User: The target is a PAS domain-containing protein from Alphaproteobacteria: MAYWDDLRGDREYPPPGEVDPNVIGDDWPNCAMLEIADPLADSRFHHVGAELLHGKQVPDEFRLRDCPQDTLLHYLTDYLSRTLDKGVPMSLGGEGKVVSGDLLYRSILLPLSSDGTQIDYVLGAANGRLVTGDDS

The starting minibinder is: RKYRYKKIMKKEVVKDGKTYLFEAYEVNGKIYIDGPFASDGEPILVEYLSDDTAAAYDKNDNLIVTLDLKKHFKQ

This is the structural model for those sequences.
């Protein structure tokens, strides 16, 4: 969230073209960039970090309807419509199932606007750890 | 330039017999929430209302708490 807040400055939303993977750096594999469409299920991913997919394969035209269940990407996108309705950054944390087990996840969705008023892209980021993590 | 959080601060809120843990970090004098967690793993949604204010909701959209970020996570 700090990057998004700094990038937008005095504007309500930063434009998607100002998002720079090199500035985001090590977190970029945990990010996703989604172009918003109507209906929402037709929205297209322009970037999906490998950390969000847990090794699952995705189609070349990767749409929100194609999002694999049991992934961080699923949990990241699960509150997208609420984020768009509210028009502010939103975060979700909880426990969810992924292919490798139960995951304690945290995520954030950050609205973007090419024209400064209408949200047409969303930048998301998520990470998590497996609940079985205290094994010796 | 990478934005690394300065430190993690924690706040517990109890509502209806459940404990909610909020972690926060600071960057350039602003405070951000880092993934709230309920004690039972139930999903918690945070809405950033302003630079200083966030609201947390349960899975049923019931308000858990409204946080004054600077007051609740005393710098």
């Amino acid at each position: 969230m700090a990057y998004w807040d700094d990038l937008r400055g005095d504007r309500e939303y930063p434009p998607p073209g100002e998002v720079d993977p090199n500035v985001i750096g090590d977190d970029w594999p945990n990010c996703a960039m989604l172009e918003i469409a109507d209906p929402l299920a037709d929205s297209r991913f322009h970037h999906v970090g490998a950390e969000l997919l847990h090794g699952k394969q995705v189609p070349d035209e990767f749409r929100l309807r194609d999002c694999p269940q049991d992934t961080l990407l699923h949990y990241l996108t699960d509150y997208l419509s609420r984020t768009l309705d509210k028009g502010v950054p939103m975060s979700l944390g909880g426990e969810g199932k992924v292919v490798s087990g139960d995951l304690l996840y945290r995520s954030i969705l950050l609205p973007l606007s090419s024209d400064g008023t209408q949200i047409d892209y969303v930048l998301g980021a998520a990470n998590g750890r497996l609940v079985t993590g205290d094994d010796s | 330039r990478k934005y690394r959080y300065k430190k993690i601060m924690k706040k517990e809120v109890v509502k209806d017999g459940k404990t909610y843990l909020f972690e926060a970090y600071e960057v350039n004098g602003k405070i951000y929430i880092d993934g709230p967690f309920a004690s039972d793993g139930e999903p918690i949604l945070v809405e950033y209302l302003s630079d200083d204010t966030a609201a947390a909701y349960d899975k049923n959209d019931n308000l858990i708490v409204t946080l004054d970020l600077k007051k609740h996570f005393k710098q």

Reply: Every structure and binding change discussed here comes from a computed prediction, not a measurement.

User: Binder Tyr5 and His72 have no steady contact with the target. Are Tyr5 to Arg and His72 to Glu likely to make the binder stickier?

Reply: No, predicted binding is about the same, and the starting design remains the incumbent. Neither new side chain settles against the target, so the added charges apparently have no partners there.

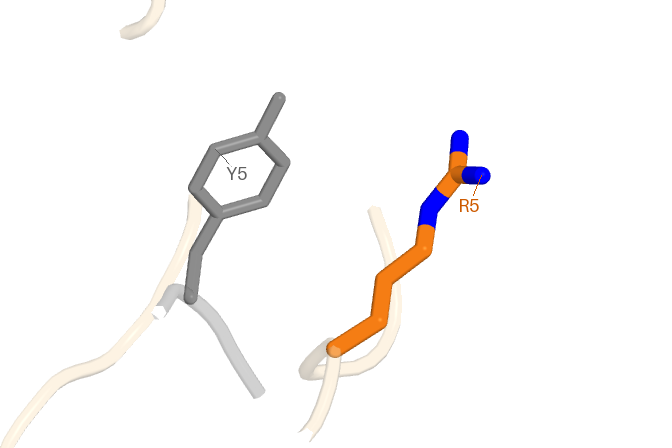
Tyr5 to Arg, with no target residue near enough to draw; close-ups show old side chains in gray, new ones in orange and target residues in blue. The close-ups each come from a single predicted structure, whose polar contacts are dashed; only those that persist from model to model count as bonds in the text.

User: Binder Arg1 grazes target Val23, Lys2 has no steady contact, and Ile44 makes a backbone hydrogen bond with target Gly93. How would Arg1 to Asn, Lys2 to Leu and Ile44 to Val fare?

Reply: Likely better in the prediction, and this becomes the incumbent. Leu2 rests against target Asp27 and Ala125, Asn1 brushes Asp27 and Asn127, and Val44 keeps the backbone bond. Leucine's new packing may help, but no change is tested alone.

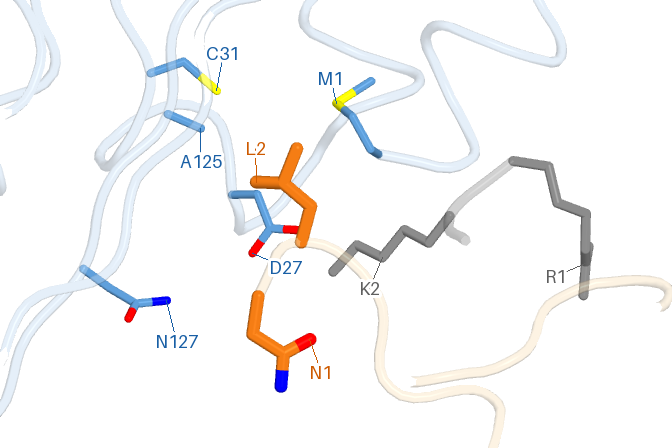
Lys2 to Leu and Arg1 to Asn, with target Met1, Asp27, Cys31, Ala125 and Asn127.

User: Besides that Leu2 packing, binder Tyr25 lightly touches target Met1 and Ala2, and Val46 pairs backbones with target Ser91. Where does a variant with Leu2 to Tyr, Tyr25 to Ile and Val46 to His rank?

Reply: Below the incumbent in predicted binding. Tyr2 moves to target Val23 and Ile25 loses contact, though His46 keeps the backbone bond and packs against Ser91. Binder Glu47 trades contact with target Val88 for a salt bridge to Lys86. The lost packing may outweigh these gains.

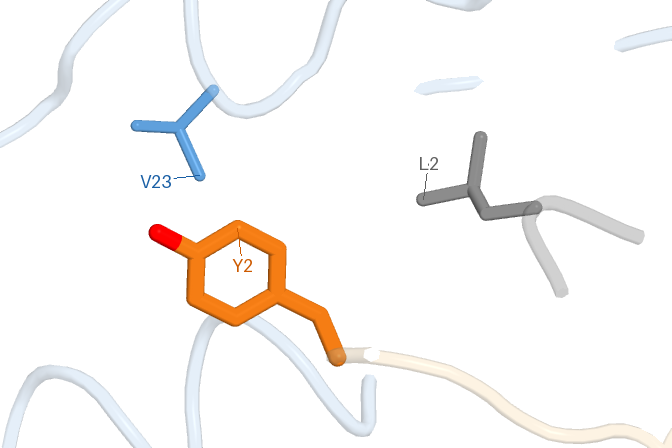
Leu2 to Tyr, with target Val23.

User: Binder Tyr3 skims target Ala2 and Asp27, with Leu2 and Tyr25 placed as before. What happens with Leu2 to Arg, Tyr3 to Asp and Tyr25 to Pro?

Reply: Predicted binding deteriorates. None of the new residues holds a target contact, and binder Asp34 loses a backbone hydrogen bond involving target Arg106. Proline, lacking a backbone NH, may also disturb its strand.

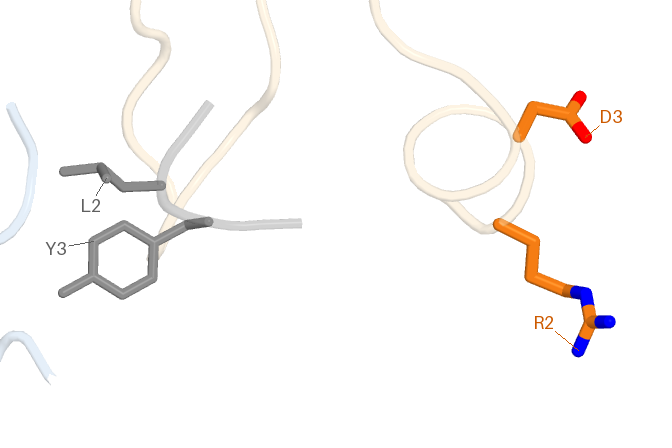
Leu2 to Arg and Tyr3 to Asp, with no target residue near enough to draw.

User: Binder Glu42 grazes target Gly93 and Gly94, while Asp51 forms a salt bridge with target Arg8, close to the like-charged Asp5. Are Glu42 to Asp and Asp51 to Glu likely to add stickiness?

Reply: No, modelled binding is essentially unchanged, so the incumbent stays. Asp42 makes the same light contact, and Glu51 leaves the target. Losing an attraction and a repulsion together may roughly cancel.

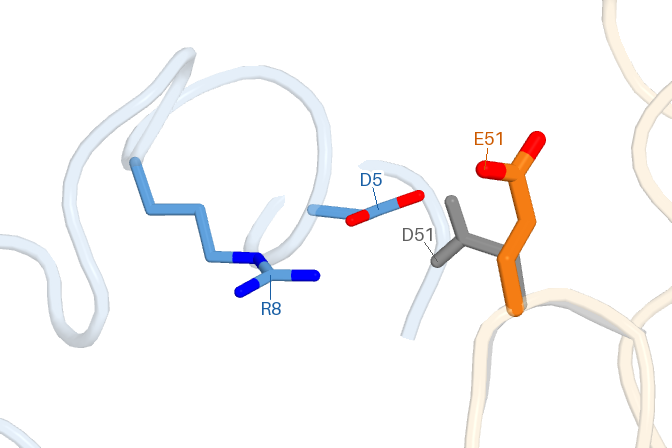
Asp51 to Glu, with target Asp5 and Arg8.

User: Binder Pro36, in the third strand, only brushes target Ser91, Gly93 and Gly94. How would Pro36 to Gln fare?

Reply: It is predicted to do better and becomes the incumbent. Gln36 hydrogen bonds to target Ser91, including its backbone, although binder Phe37 slips off target Arg106. Glutamine's amide can both donate and accept hydrogen bonds, which probably suits this polar strand better than proline's ring.

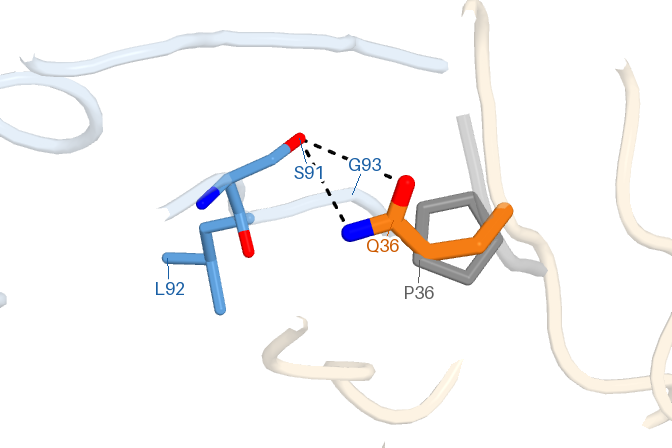
Pro36 to Gln, with target Ser91, Leu92 and Gly93.

User: Binder Tyr3 now has no steady contact, Val44 pairs with target Gly93, and Glu47 lies against target Lys86 and Met90. Where do Tyr3 to Gln, Val44 to Arg and Glu47 to Asp rank together?

Reply: Far below the incumbent in the prediction. No reliable pose emerges, so contacts cannot explain the drop. Two changes fall in the binder's fourth strand, which pairs with the target, so disruption there is plausible.

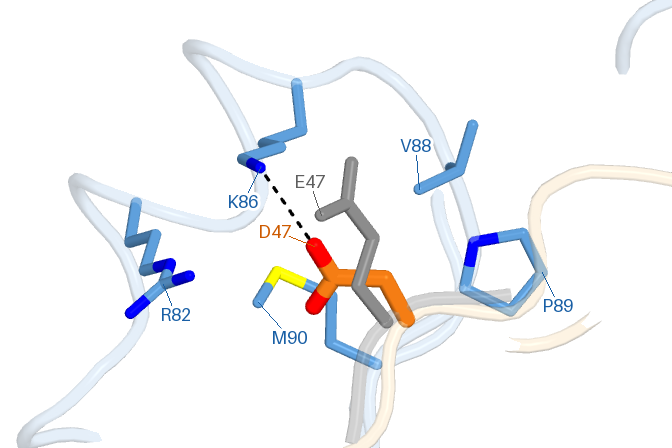
Glu47 to Asp, with target Arg82, Lys86, Val88, Pro89 and Met90.

User: Binder Leu45 nestles among target Tyr79, Arg82, Met90 and Leu92, and Val46 pairs with target Ser91. What happens with Leu45 to Val and Val46 to Ala?

Reply: Binding is expected to weaken. Ala46 keeps the backbone bond, but Val45 reaches only Arg82. Valine seems too short for this largely hydrophobic patch, though alanine's poorer strand propensity could contribute.

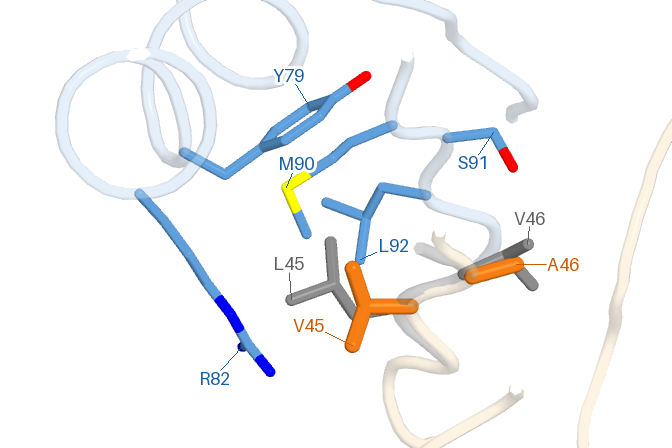
Leu45 to Val and Val46 to Ala, with target Tyr79, Arg82, Met90, Ser91 and Leu92.

User: Binder Asp34 has a salt bridge and a backbone hydrogen bond with target Arg106, and Pro43 skims target Leu92, Gly93, Gly94 and Tyr105. Are Asp34 to Trp and Pro43 to Tyr likely to make it stickier?

Reply: No, predicted binding stays about level, and neither is kept. Trp34 lies against Arg106 and Tyr43 against Leu92. Aromatic packing may compensate for the lost polar bonds.

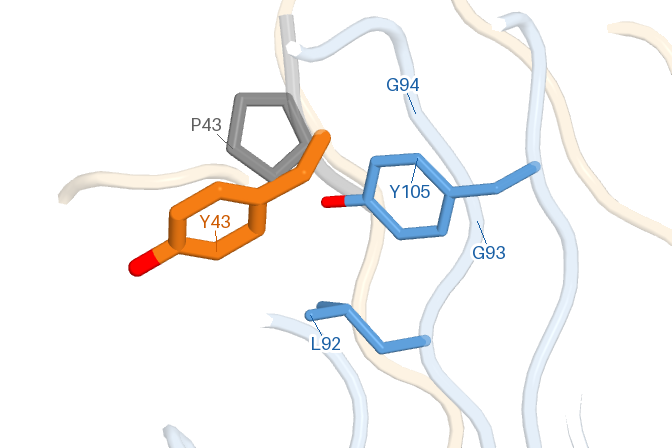
Pro43 to Tyr, with target Leu92, Gly93, Gly94 and Tyr105.

User: Binder Tyr32 covers target Met1, Ala2 and Asp5, hydrogen bonding to Asp5. Binder Phe37 rests on target Leu104, and Tyr3 has no steady partner. How would Tyr3 to Phe, Tyr32 to Arg and Phe37 to Asn fare?

Reply: Far worse, by prediction. Arg32 and Asn37 lose their contacts, Phe3 merely grazes target Asp27 and Asn127, and binder Gln36 loses its bonds to target Ser91. Some new packing appears elsewhere, but it probably cannot replace the aromatic rings at 32 and 37.

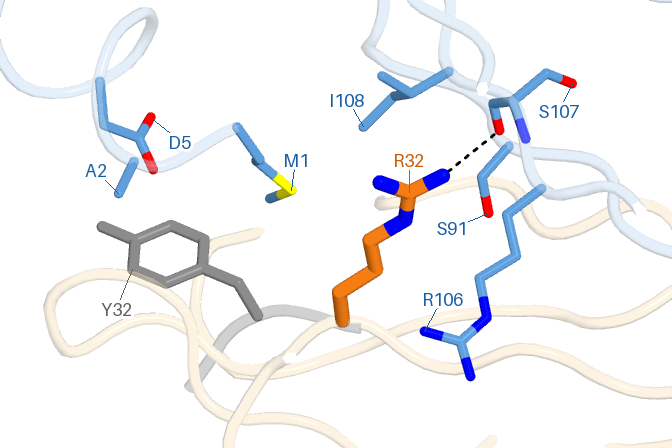
Tyr32 to Arg, with target Met1, Ala2, Asp5, Ser91, Arg106, Ser107 and Ile108.

User: Binder Asp34 still has its salt bridge and hydrogen bond with target Arg106. Where does Asp34 to Gln alone rank?

Reply: Level with the incumbent in predicted binding, so Asp34 stays. Gln34 packs against Arg106 without either bond. As with tryptophan, the negative charge here appears dispensable.

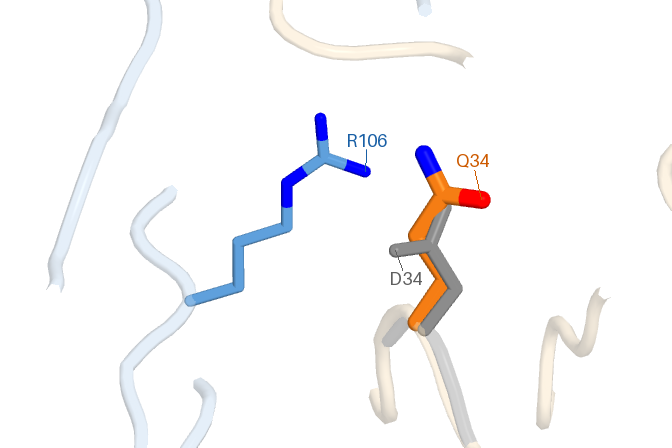
Asp34 to Gln, with target Arg106.

User: Binder Leu45 contacts target Tyr79, Arg82, Met90 and Leu92. What happens with Leu45 to Ile alone?

Reply: Modelled binding deteriorates. Ile45 keeps the other contacts but misses Leu92. Isoleucine matches leucine in size but branches nearer the backbone, like valine, so shape seems to matter here as well as hydrophobicity.

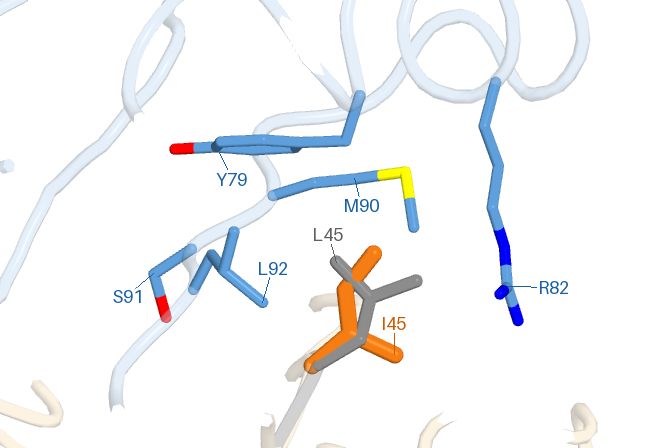
Leu45 to Ile, with target Tyr79, Arg82, Met90, Ser91 and Leu92.

User: Binder Lys30 forms a salt bridge with target Asp5, and Glu42 brushes target Gly93 and Gly94. Are Lys30 to Glu and Glu42 to Gln likely to add stickiness?

Reply: No, the prediction is about unchanged, and the incumbent stands. Glu30 loses contact, while Gln42 still brushes the glycines. The bridge to Asp5 apparently contributes little.

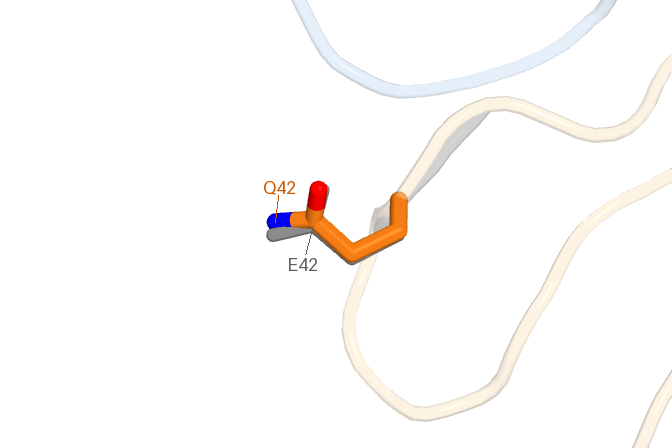
Glu42 to Gln, with no target residue near enough to draw.

User: Binder Phe37 sits on target Leu104, Val44 pairs with target Gly93, and Leu45 occupies the patch around target Met90. How would Phe37 to Tyr, Val44 to Ile and Leu45 to Phe fare?

Reply: Far worse in predicted binding. Each new residue keeps its predecessor's partners, and binder Glu47 exchanges packing on target Met90 for a salt bridge with Lys86, so contacts explain little. Given the sensitivity of position 45, a poorly fitting ring is a suspect, but it is not isolated.

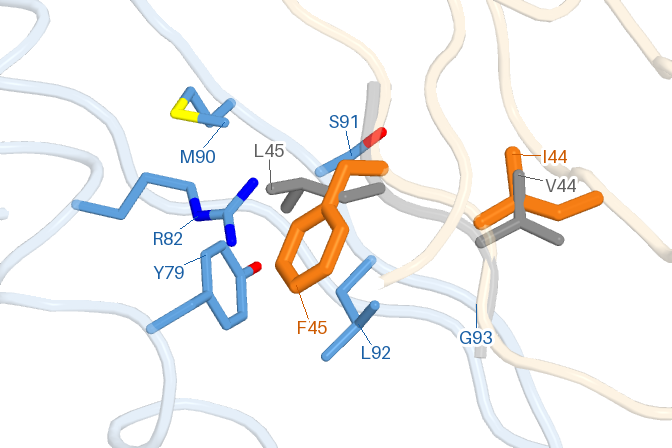
Leu45 to Phe and Val44 to Ile, with target Tyr79, Arg82, Met90, Ser91, Leu92 and Gly93.

User: Binder Gln36 and Val46 hydrogen bond to target Ser91, while Tyr48 lies against target Met1 and Pro89 and pairs backbones with Pro89. Where do Gln36 to Tyr, Val46 to Ser and Tyr48 to Val rank?

Reply: Far below the incumbent, according to the prediction. Tyr36 touches Ser91 without hydrogen bonding, while Ser46 and Val48 keep the earlier contacts. Binder Glu47 gains a bridge to target Lys86, and Asp34 loses its hydrogen bond with target Arg106. Losing glutamine's bonds probably hurts, and the smaller side chains may too.

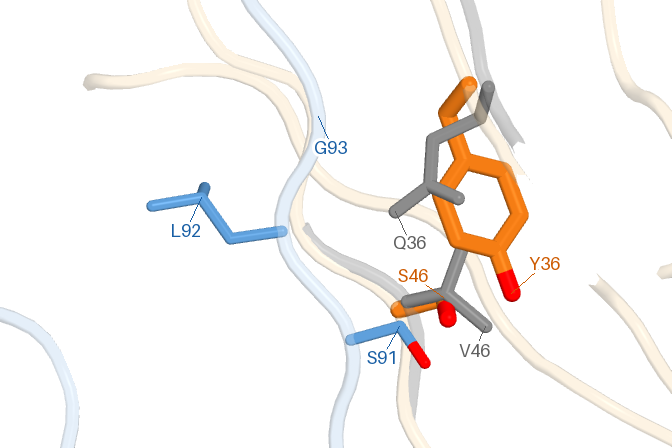
Gln36 to Tyr and Val46 to Ser, with target Ser91, Leu92 and Gly93.

User: Binder Glu42 skims target Gly93 and Gly94, Glu47 contacts target Lys86 and Met90, and Tyr48 contacts target Met1 and Pro89. What happens with Glu42 to Arg, Glu47 to His and Tyr48 to Met?

Reply: Predicted binding deteriorates sharply, with no trustworthy pose to interpret. The earlier variant that lost its pose also replaced Glu47, which suggests that residue matters without proving it.

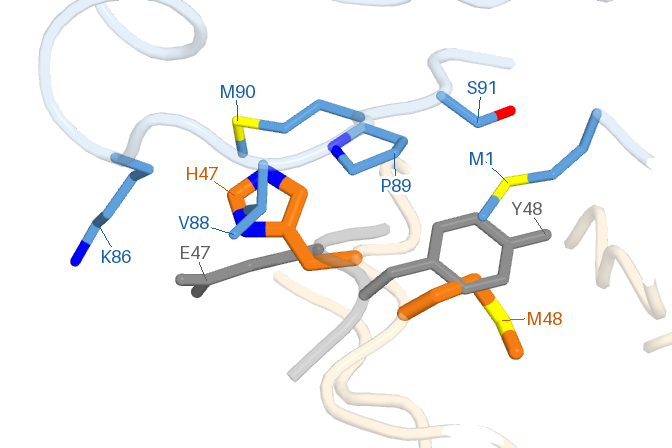
Glu47 to His and Tyr48 to Met, with target Met1, Lys86, Val88, Pro89, Met90 and Ser91.

User: Binder Glu42 grazes those same glycines, and Val46 pairs backbones with target Ser91. Are Glu42 to Asp and Val46 to Leu likely to make the binder stickier?

Reply: Yes, it is predicted to be stickier and becomes the incumbent. Leu46 keeps the backbone bond and adds packing against Ser91, while Asp42 touches as lightly as before. Leucine is the likelier contributor, since Asp42 appeared earlier in a neutral variant. His46 also packed there, in a variant that fell behind, so that contact alone guarantees nothing.

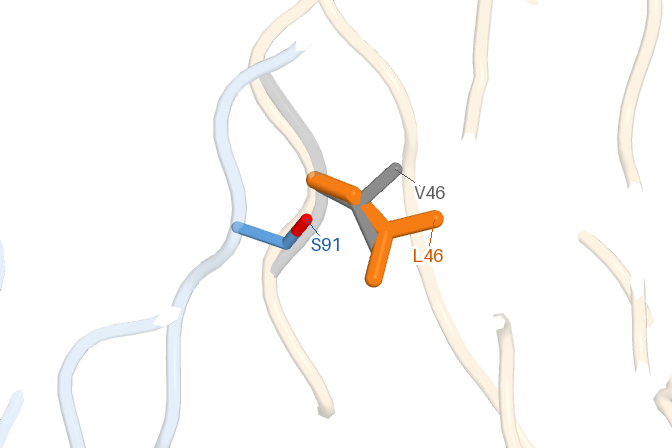
Val46 to Leu, with target Ser91.

User: Which design is best overall, and what does this target want from a binder?

Reply: The best carries Arg1 to Asn, Lys2 to Leu, Pro36 to Gln, Glu42 to Asp, Ile44 to Val and Val46 to Leu. Its modelled interface is confident, and its predicted binding is far better than the starting design's.

Its sequence is: NLYRYKKIMKKEVVKDGKTYLFEAYEVNGKIYIDGQFASDGDPVLLEYLSDDTAAAYDKNDNLIVTLDLKKHFKQ

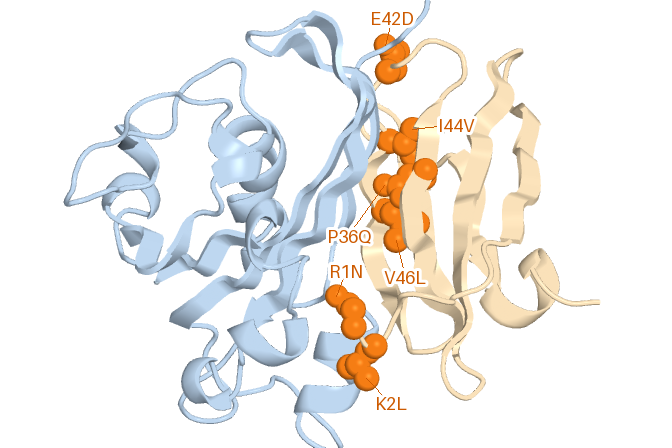
The final complex, with the target pale blue, the binder pale orange and side chains that differ from the start as orange spheres.

The predictions favor a binder that pairs along the target's strand, with backbone bonds from binder positions 41, 44, 46 and 48 to target Glu95, Gly93, Ser91 and Pro89. The clearest side-chain preferences are leucine at 45, against target Tyr79, Arg82, Met90 and Leu92, and glutamine at 36, hydrogen bonding to target Ser91.

With less certainty, they favor binder Leu46 over target Ser91, Glu47 beside target Lys86, and aromatic rings at 32, 37 and 48, covering the target's N-terminus, Leu104 and Pro89. Binder Leu2 accompanies a gain, but its packing is absent from the final model.

The salt bridges from binder positions 30, 34 and 51 appear negotiable. The predictions argue against reshaping Leu45, giving up Gln36's hydrogen bonds, or replacing Glu47 and the interface aromatics, though those last replacements are only seen alongside other changes.